# Nanobody recognition of a helical surface on FliT

Target, the bacterial flagellar protein FliT: MIGLLASLLDTYATIDTITETLIDALEQNRFELVDDLVDQRADLIELAGVSLKSLGDVSPEPLPNEVSDALTHLISRDQRLRALIVSAVQANDNQLAQVRGSRARLGSYQVHNPDVPELVDRRG

Starting binder, a nanobody: QVQLQESGGGLVQSGGSLRLSCAASRNLSLALFMGWYRQAPGNQRELVASITSGGSTHYVDSVKGRFTISRDIAENTVYLQMNSLNPEDTAVYYCKGLFKDPRTLASYWGKGTQVTVSS

This is the structural model for those sequences.
């Protein structure tokens, strides 16, 4: 019982540390570690699920406050992480659109009608 | 950069035991997570057992009660004691470590060690 609880809470703390690192990286537009840390985080979330099930099997009572509090915190941070990933994808797409627009305007000055002659393609 | 070196694999009869070792080139006190993964031919690599910086251990159901992960911080080594082995345990076993850097985390994989359990 006590060992299972301590183990679960330690796993949640590990997940939280990875989540914090991901949030910090995304806020600074640093993406090189994102895939690896997301994969590691997913492994630990799966382990936490196994540990939570084991705890429930030996303790049929409602979850301890410590577990419930940690879960609530992890869910909130997960929501923040997801929002940052969406924002990063959106910002990357917008930046690509800005580059295309700038190139089209430069073509307009030189050839006067870039929309007509030089083609503009759409990419996502 | 961290190097992880597995050893202790080999051929063993069903019901037998093996002890795998994973030597790290960096202080294990900096490891947030150390884990043993395995990959059987044609399958994806799967987590088998893990130990966190706090010393908490986890196991998948298929090895629980038969495998024990442990670490020796002084020797910078993580172990996997595998008992009551059966042919389904046949796989390449990999060590993975997630280490703290000043402002980030980095993960590293060992090259793997073959475990073969004959029936």
């Amino acid at each position: 019982m006590i060992g299972l609880l301590a183990s679960l809470l330690d796993t949640y703390a590990t997940i939280d540390t990875i989540t914090e690192t991901l949030i910090d990286a995304l806020e600074q537009n640093r993406f090189e570690l994102v895939d690896d840390l997301v994969d590691q985080r997913a492994d630990l979330i799966e382990l936490a699920g196994v540990s939570l099930k084991s705890l429930g099997d030996v303790s049929p009572e409602p979850l301890p406050n410590e577990v419930s509090d940690a879960l609530t915190h992890l869910i909130s941070r997960d929501q923040r992480l997801r929002a940052l990933i969406v924002s990063a994808v959106q910002a990357n797409d917008n930046q690509l659109a800005q580059v295309r627009g700038s190139r089209a305007r430069l073509g307009s000055y030189q050839v006067h009608n870039p929309d007509v002659p030089e083609l503009v393609d759409r990419r996502g | 950069q961290v190097q992880l070196q597995e050893s202790g694999g080999g051929l063993v009869q069903s019901g037998g035991s093996l002890r795998l070792s994973c030597a790290a080139s960096r202080n294990l006190s900096l490891a947030l997570f150390m884990g043993w993964y395995r990959q059987a031919p044609g399958n994806q690599r799967e987590l088998v057992a893990s130990i966190t910086s706090g010393g908490s251990t986890h196991y998948v159901d298929s090895v629980k009660g038969r495998f024990t992960i442990s670490r020796d911080i002084a020797e910078n080594t993580v172990y996997l004691q595998m008992n009551s082995l059966n042919p389904e345990d046949t796989a390449v076993y990999y060590c993975k470590g997630l280490f703290k850097d000043p402002r980030t985390l980095a993960s590293y994989w060992g090259k793997g060690t073959q475990v073969t359990v004959s029936s």

The site lay on FliT's helices, between Ser7 and Thr21 and between Leu33 and Ser54. It mixed nonpolar side chains (Ile18, Leu37, Leu44, Leu47) with polar and acidic ones (Asp10, Asp36, Gln40, Asp43), and the nanobody met it with all three CDR loops and part of its framework. Numbering is sequential along each chain, rather than by an antibody scheme.

All structures and binding effects were computed, not measured, and may be mistaken. Every replacement was made in the binder, and each variant was compared with the current lead, initially the starting design.

## 1. F33P, S50G and L105I

In the binder, Phe33 of CDR1 rested against FliT's Gln40 and Leu44, Ser50 of CDR2 grazed its Leu47, and Leu105 of CDR3 lay against its Thr17, Ile18, Thr21 and Leu37. When F33P, S50G and L105I were introduced, predicted binding declined sharply.

No reliable pose emerged. Losing the aromatic ring or reshaping the leucine could each have spoiled the fit.

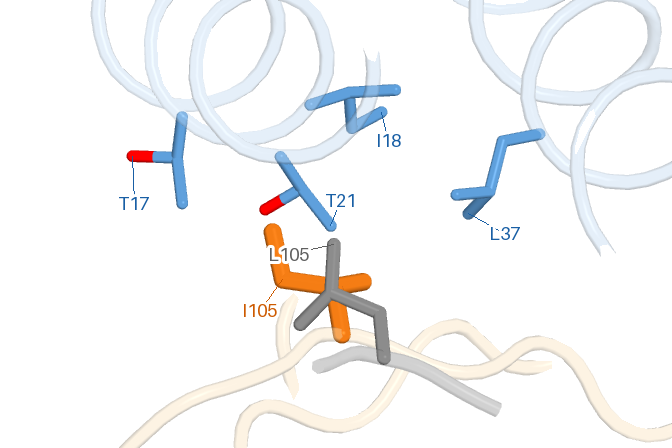
L105I beside FliT's Thr17, Ile18, Thr21 and Leu37, with the old side chain gray, the new one orange and target residues blue. Each close-up shows one of several predicted models, with close polar atoms joined by dashes; the text follows the consensus of the predictions, so the two can differ.

## 2. S56M and K96Q

The binder's Ser56 touched FliT's Ser7 and Asp10, hydrogen-bonding to the latter, while Lys96 in CDR3 bonded to the target's Gln40. With S56M and K96Q in place, binding was expected to weaken greatly.

The complex could not be modelled with confidence. Methionine lacks serine's hydroxyl, and glutamine gives up a positive charge near an acidic surface; either may have mattered.

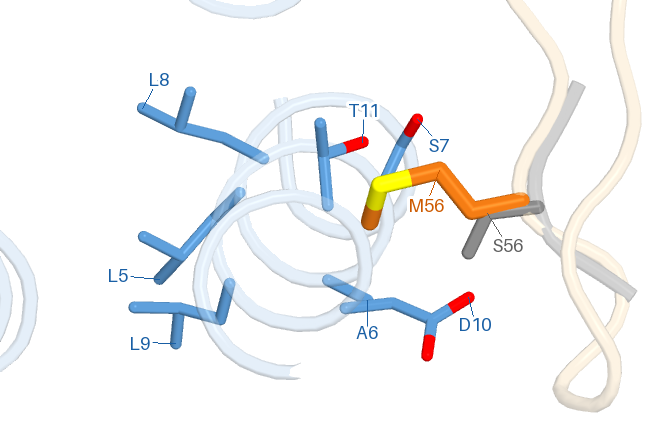
S56M laid onto the earlier design's pose, near FliT's Ser7, Asp10 and Thr11.

## 3. F33W and S50N

F33W enlarged the ring lying against FliT's Gln40 and Leu44, and S50N enlarged the serine at the edge of its Leu47. Predicted affinity, with the current lead as reference, decreased.

The pose was uncertain. Enlarging both side chains may have crowded the interface, but their effects could not be separated.

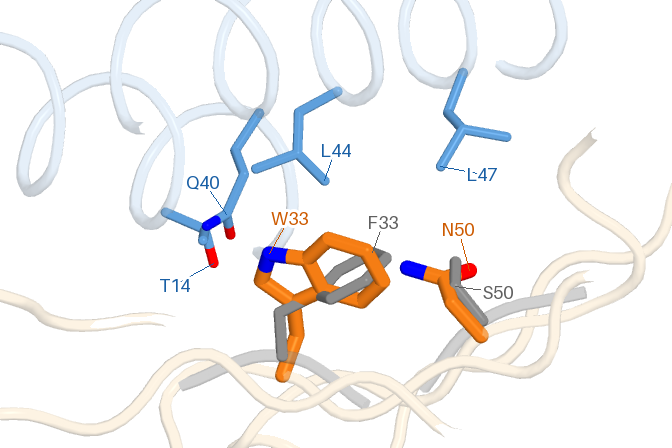
F33W and S50N with FliT's Thr14, Gln40, Leu44 and Leu47.

## 4. T52K and S56R

The binder's Thr52 and Ser56, both in CDR2, hydrogen-bonded to FliT's Asp10. The T52K/S56R variant, modelled with the target, was seemingly a much weaker binder.

It found no convincing placement. Although positive charges might seem suited to an aspartate, these long side chains perhaps did not fit where short hydroxyl-bearing ones had.

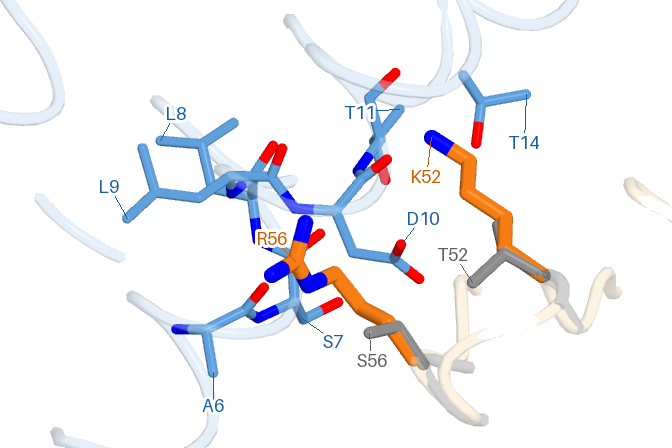
T52K and S56R laid onto the earlier design's pose, near FliT's Ser7, Asp10, Thr11 and Thr14.

## 5. F33Y and L105V

F33Y added a hydroxyl to the ring facing FliT's Gln40 and Leu44, and L105V shortened the side chain against its Thr17, Ile18, Thr21 and Leu37. When both entered the current lead, computed binding fell steeply.

No dependable structure resulted. Valine may have lacked the reach, or tyrosine's hydroxyl a partner.

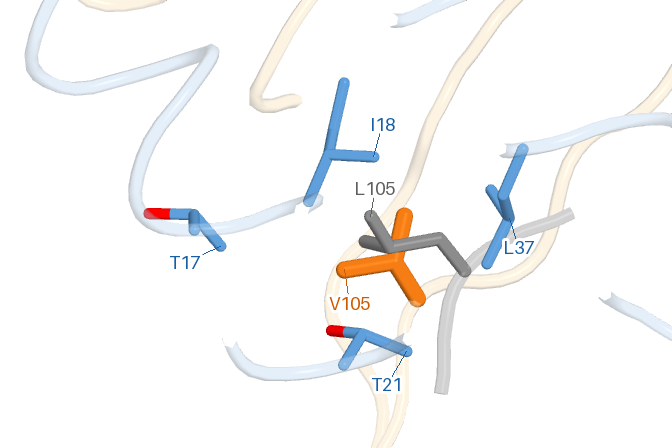
L105V with FliT's Thr17, Ile18, Thr21 and Leu37.

## 6. G55S, S56R and T104P

In the binder, Gly55 brushed FliT's Asp10, Ser56 bonded to it, and Thr104 leaned on the target's Leu33. With G55S, S56R and T104P, binding was predicted to weaken severely.

The pose was unresolved. Arginine at 56 was again a suspect, though removing a glycine and adding a proline could also have strained the loops.

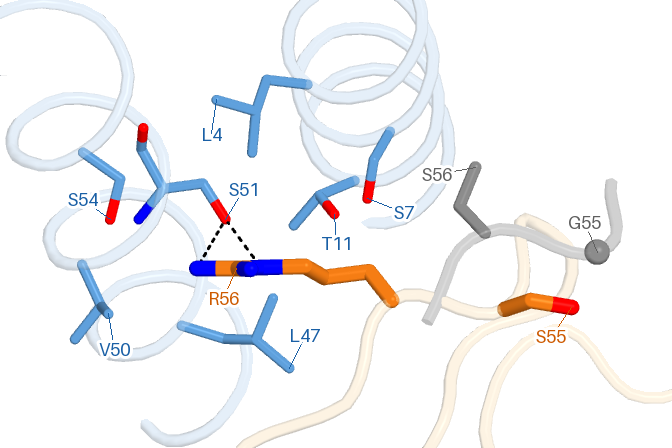
G55S and S56R with FliT's Ser7, Thr11, Leu47 and Ser51.

## 7. S56G and L98S

S56G removed the binder hydroxyl near FliT's Asp10, and L98S replaced a CDR3 leucine that contacted its Ile18 and Gln40. Computed affinity decreased relative to the current lead, so the starting design was retained.

Gly56 bonded to Asp10 through its backbone, Ser98 bonded to Gln40, and the binder's Thr52 gained contact with the target's Thr14. However, the binder's Leu105 lost Ile18 and Thr21. In this setting, the hydrogen bonds apparently did not make up for the lost packing.

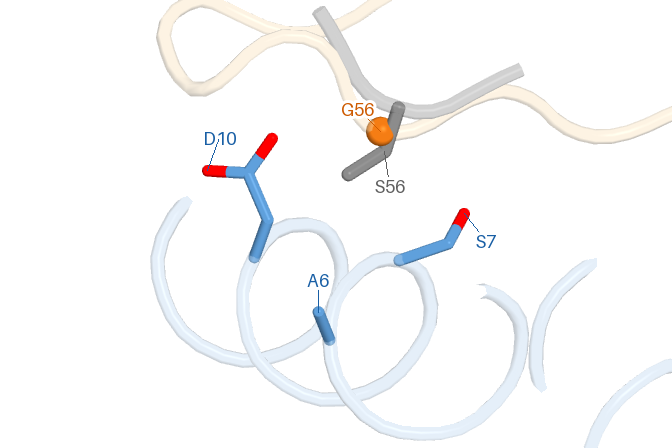
S56G with FliT's Ala6, Ser7 and Asp10.

## 8. L32S and L105Y

The binder's Leu32, in CDR1, covered FliT's Thr14 and Thr17, adjoining the patch held by Leu105. The L32S/L105Y variant appeared in the model to be a far weaker binder.

No trustworthy complex formed. Serine offers little nonpolar surface, and tyrosine may have been too bulky for the space leucine filled.

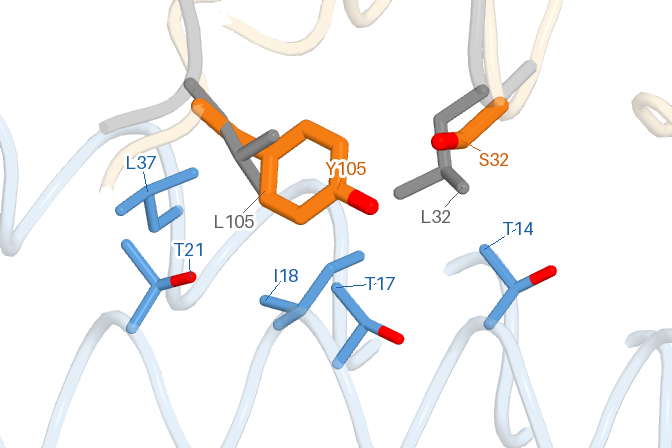
L32S and L105Y with FliT's Thr14, Thr17, Ile18, Thr21 and Leu37.

## 9. H58Q and P102G

The binder's His58, in CDR2, lay against FliT's Leu47, whereas Pro102 in CDR3 made no lasting target contact. When H58Q and P102G were introduced, predicted binding improved, and this variant became the current lead.

Gln58 kept the Leu47 contact and hydrogen-bonded to the target's Ser7, Thr11 and Ser51. The binder's Lys64 also bonded to Ser54, and its Lys96 settled against Gln40. A flexible amide plausibly suited this hydroxyl-rich patch, although Gly102, still out of contact, may have helped through loop shape.

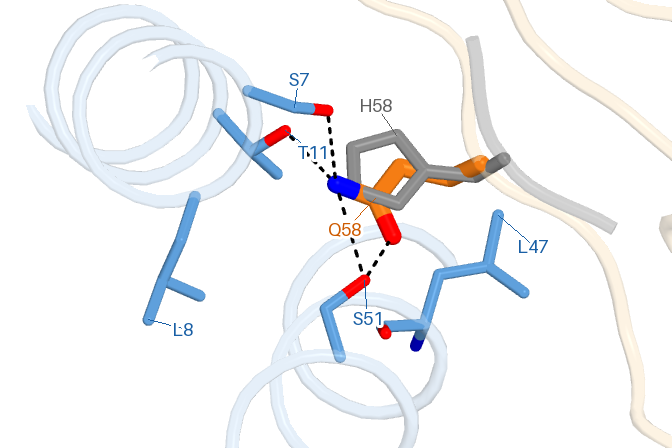
H58Q with FliT's Ser7, Thr11, Leu47 and Ser51.

## 10. F33W, S56G and R103G

In the binder, Phe33 still met FliT's Gln40 and Leu44, Ser56 bonded to its Asp10, and Arg103 had no persistent partner on the target. With F33W, S56G and R103G, binding was expected to strengthen greatly, and all three were carried forward.

Trp33 retained phenylalanine's contacts, reached the target's Thr14 and hydrogen-bonded to Gln40. Gly56 held Asp10 by its backbone, and Gly103 remained out of contact. The binder gave up bonds from Gln58 to Ser7 and Lys96 to Gln40, as well as Leu105's contact with Ile18.

The broad indole, with its NH donor, probably suited this partly polar surface. Yet F33W and S56G had each appeared in a variant predicted to be weaker, so context evidently mattered.

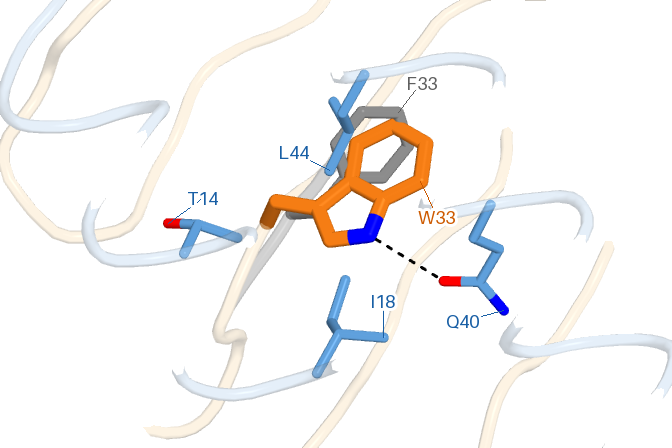
F33W with FliT's Thr14, Ile18, Gln40 and Leu44.

## 11. W33V and S50W

W33V and S50W moved the binder's tryptophan from position 33, against FliT's Thr14, Gln40 and Leu44, to position 50, where serine skimmed its Leu44 and Leu47. Predicted affinity dropped far below that of the current lead.

Trp50 pressed against both leucines, but Val33 only grazed Thr14 and Gln40. The binder's Leu105 regained Ile18, while its Thr52 lost Thr14. Bulk at 50 seemingly could not substitute for the ring and hydrogen bond at 33.

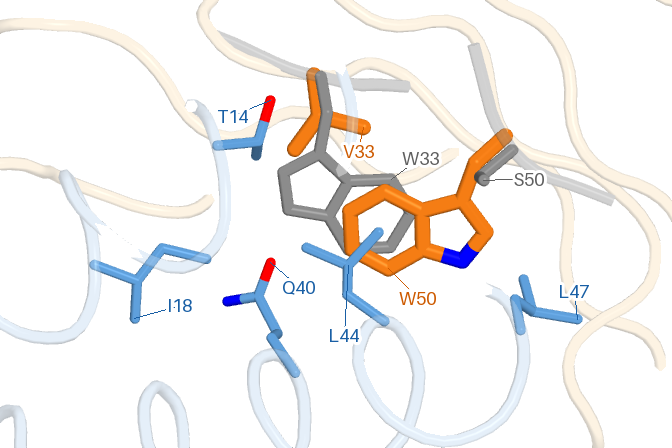
W33V and S50W with FliT's Thr14, Gln40, Leu44 and Leu47.

## 12. T52R and L98Q

The binder's Thr52 now rested on FliT's Thr14, and its Leu98 on Ile18, Leu37 and Gln40. Modelled with the target, the T52R/L98Q variant seemed a much poorer binder.

Its position was indeterminate. Arginine, like lysine earlier, may have been too long for position 52, though glutamine's share was unknown.

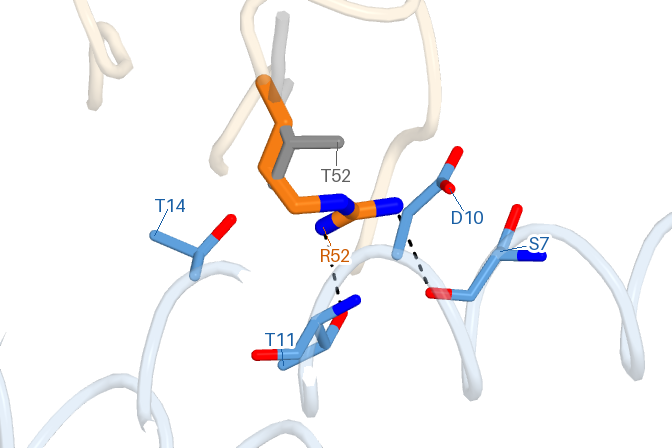
T52R with FliT's Ser7, Asp10, Thr11 and Thr14.

## 13. W33Y and G56D

The binder's Trp33 spanned FliT's Thr14, Gln40 and Leu44, and its Gly56 backbone bonded to Asp10. When W33Y and G56D were introduced, computed binding declined markedly.

No credible pose was obtained. Aspartate would be expected to repel Asp10, and tyrosine may not have reproduced the indole's fit.

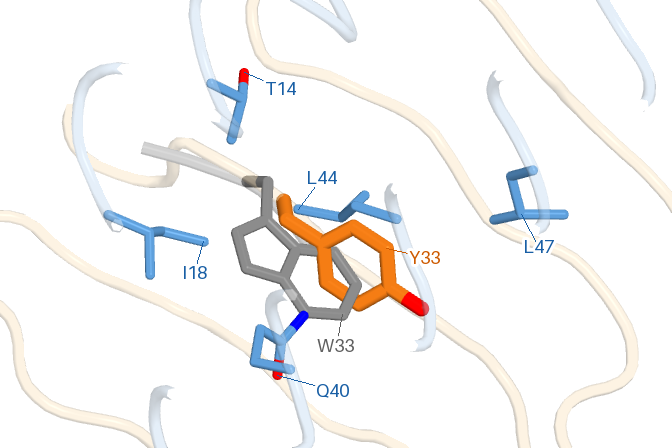
W33Y with FliT's Thr14, Gln40 and Leu44.

## 14. L32T, G56S and L105I

In the binder, Leu32 contacted FliT's Thr14 and Thr17, Gly56 its Asp10, and Leu105 its Thr21. With L32T, G56S and L105I, binding was predicted to weaken drastically.

The model settled on no clear arrangement. Since serine at 56 had served in earlier leads, the likelier cause was exchanging leucines for side chains that branch close to the backbone.

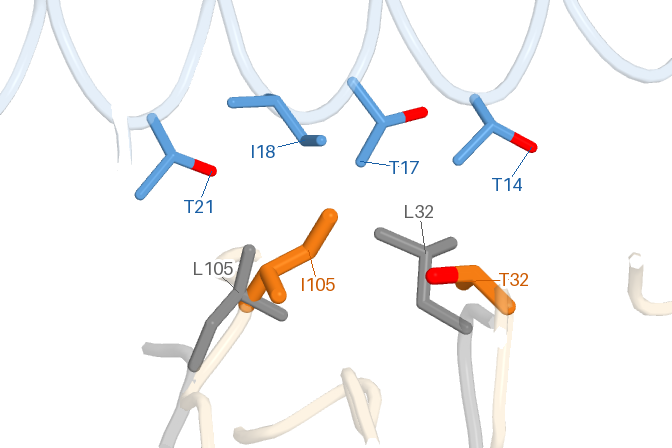
L32T and L105I with FliT's Thr14, Thr17, Ile18 and Thr21.

## 15. Q58S and L98S

The binder's Gln58 bonded to FliT's Thr11, Ser51 and Ser7 backbone and lay against Thr11 and Leu47, while its Leu98 contacted Ile18, Leu37 and Gln40. Following Q58S and L98S, predicted affinity increased over the current lead, and both were kept.

Ser58 preserved the Thr11 bond and Leu47 contact, and Ser98 bonded to Gln40. The binder's Lys96 left Gln40, but its Leu32 and Leu105 closed onto Ile18, with Leu105 also reaching Leu37. Neighbouring leucines thus seemed to compensate for the loss of Leu98, as they had not in variant 7.

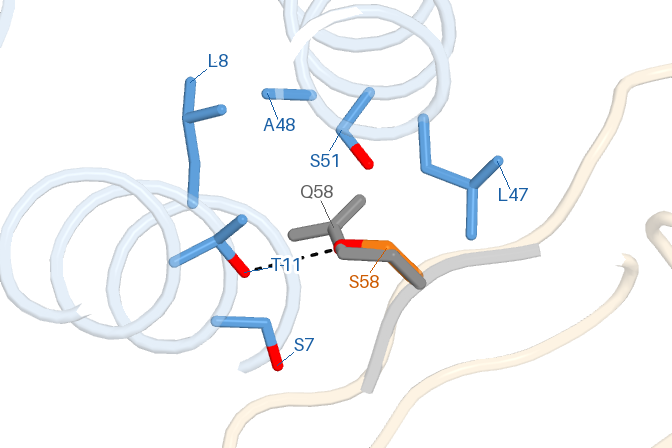
Q58S with FliT's Ser7, Thr11, Leu47 and Ser51.

## The resulting design

Variant 15 was the best overall, with a confidently modelled interface and predicted binding far stronger than at the start. It carried F33W, S56G, H58S, L98S, P102G and R103G.

Final sequence: QVQLQESGGGLVQSGGSLRLSCAASRNLSLALWMGWYRQAPGNQRELVASITSGGGTSYVDSVKGRFTISRDIAENTVYLQMNSLNPEDTAVYYCKGSFKDGGTLASYWGKGTQVTVSS

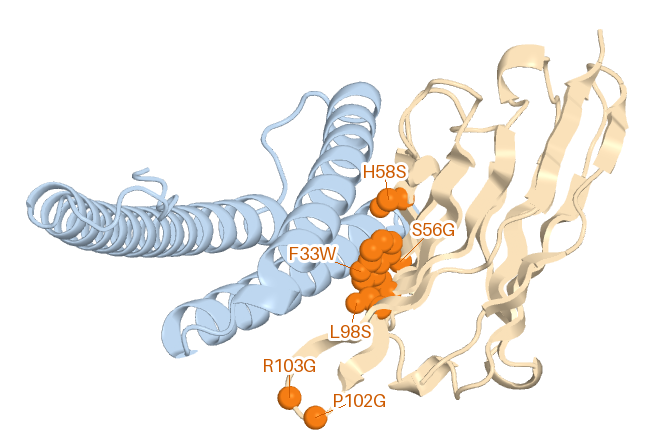
The final complex, with FliT pale blue, the nanobody pale orange and side chains that differ from the start as orange spheres.

## What FliT asked of a binder

The predictions favored leucines at binder positions 32 and 105, covering FliT's Thr14, Thr17, Ile18, Thr21 and Leu37, and tryptophan at 33, spanning Thr14 and Leu44 while bonding to Gln40. Around this core they favored small or neutral polar residues: glycine at 56 by the target's Asp10, serine or glutamine at 58 by Thr11, and serine at 98 by Gln40, provided nearby leucines still covered Ile18.

The binder's Lys96 and Ser107 paired with FliT's Asp36, the lysine through a salt bridge. In the framework, Tyr37 bonded to the target's Asp43, Lys64 bonded to its Ser54, and the binder's Leu47 met the target's Leu47.

The predictions disfavored replacing Leu32, Leu105 or Ser50, placing proline, valine or tyrosine at 33, and putting long or charged side chains at 52 or 56. Because replacements were always combined, these preferences remained inferences that depended on the surrounding residues.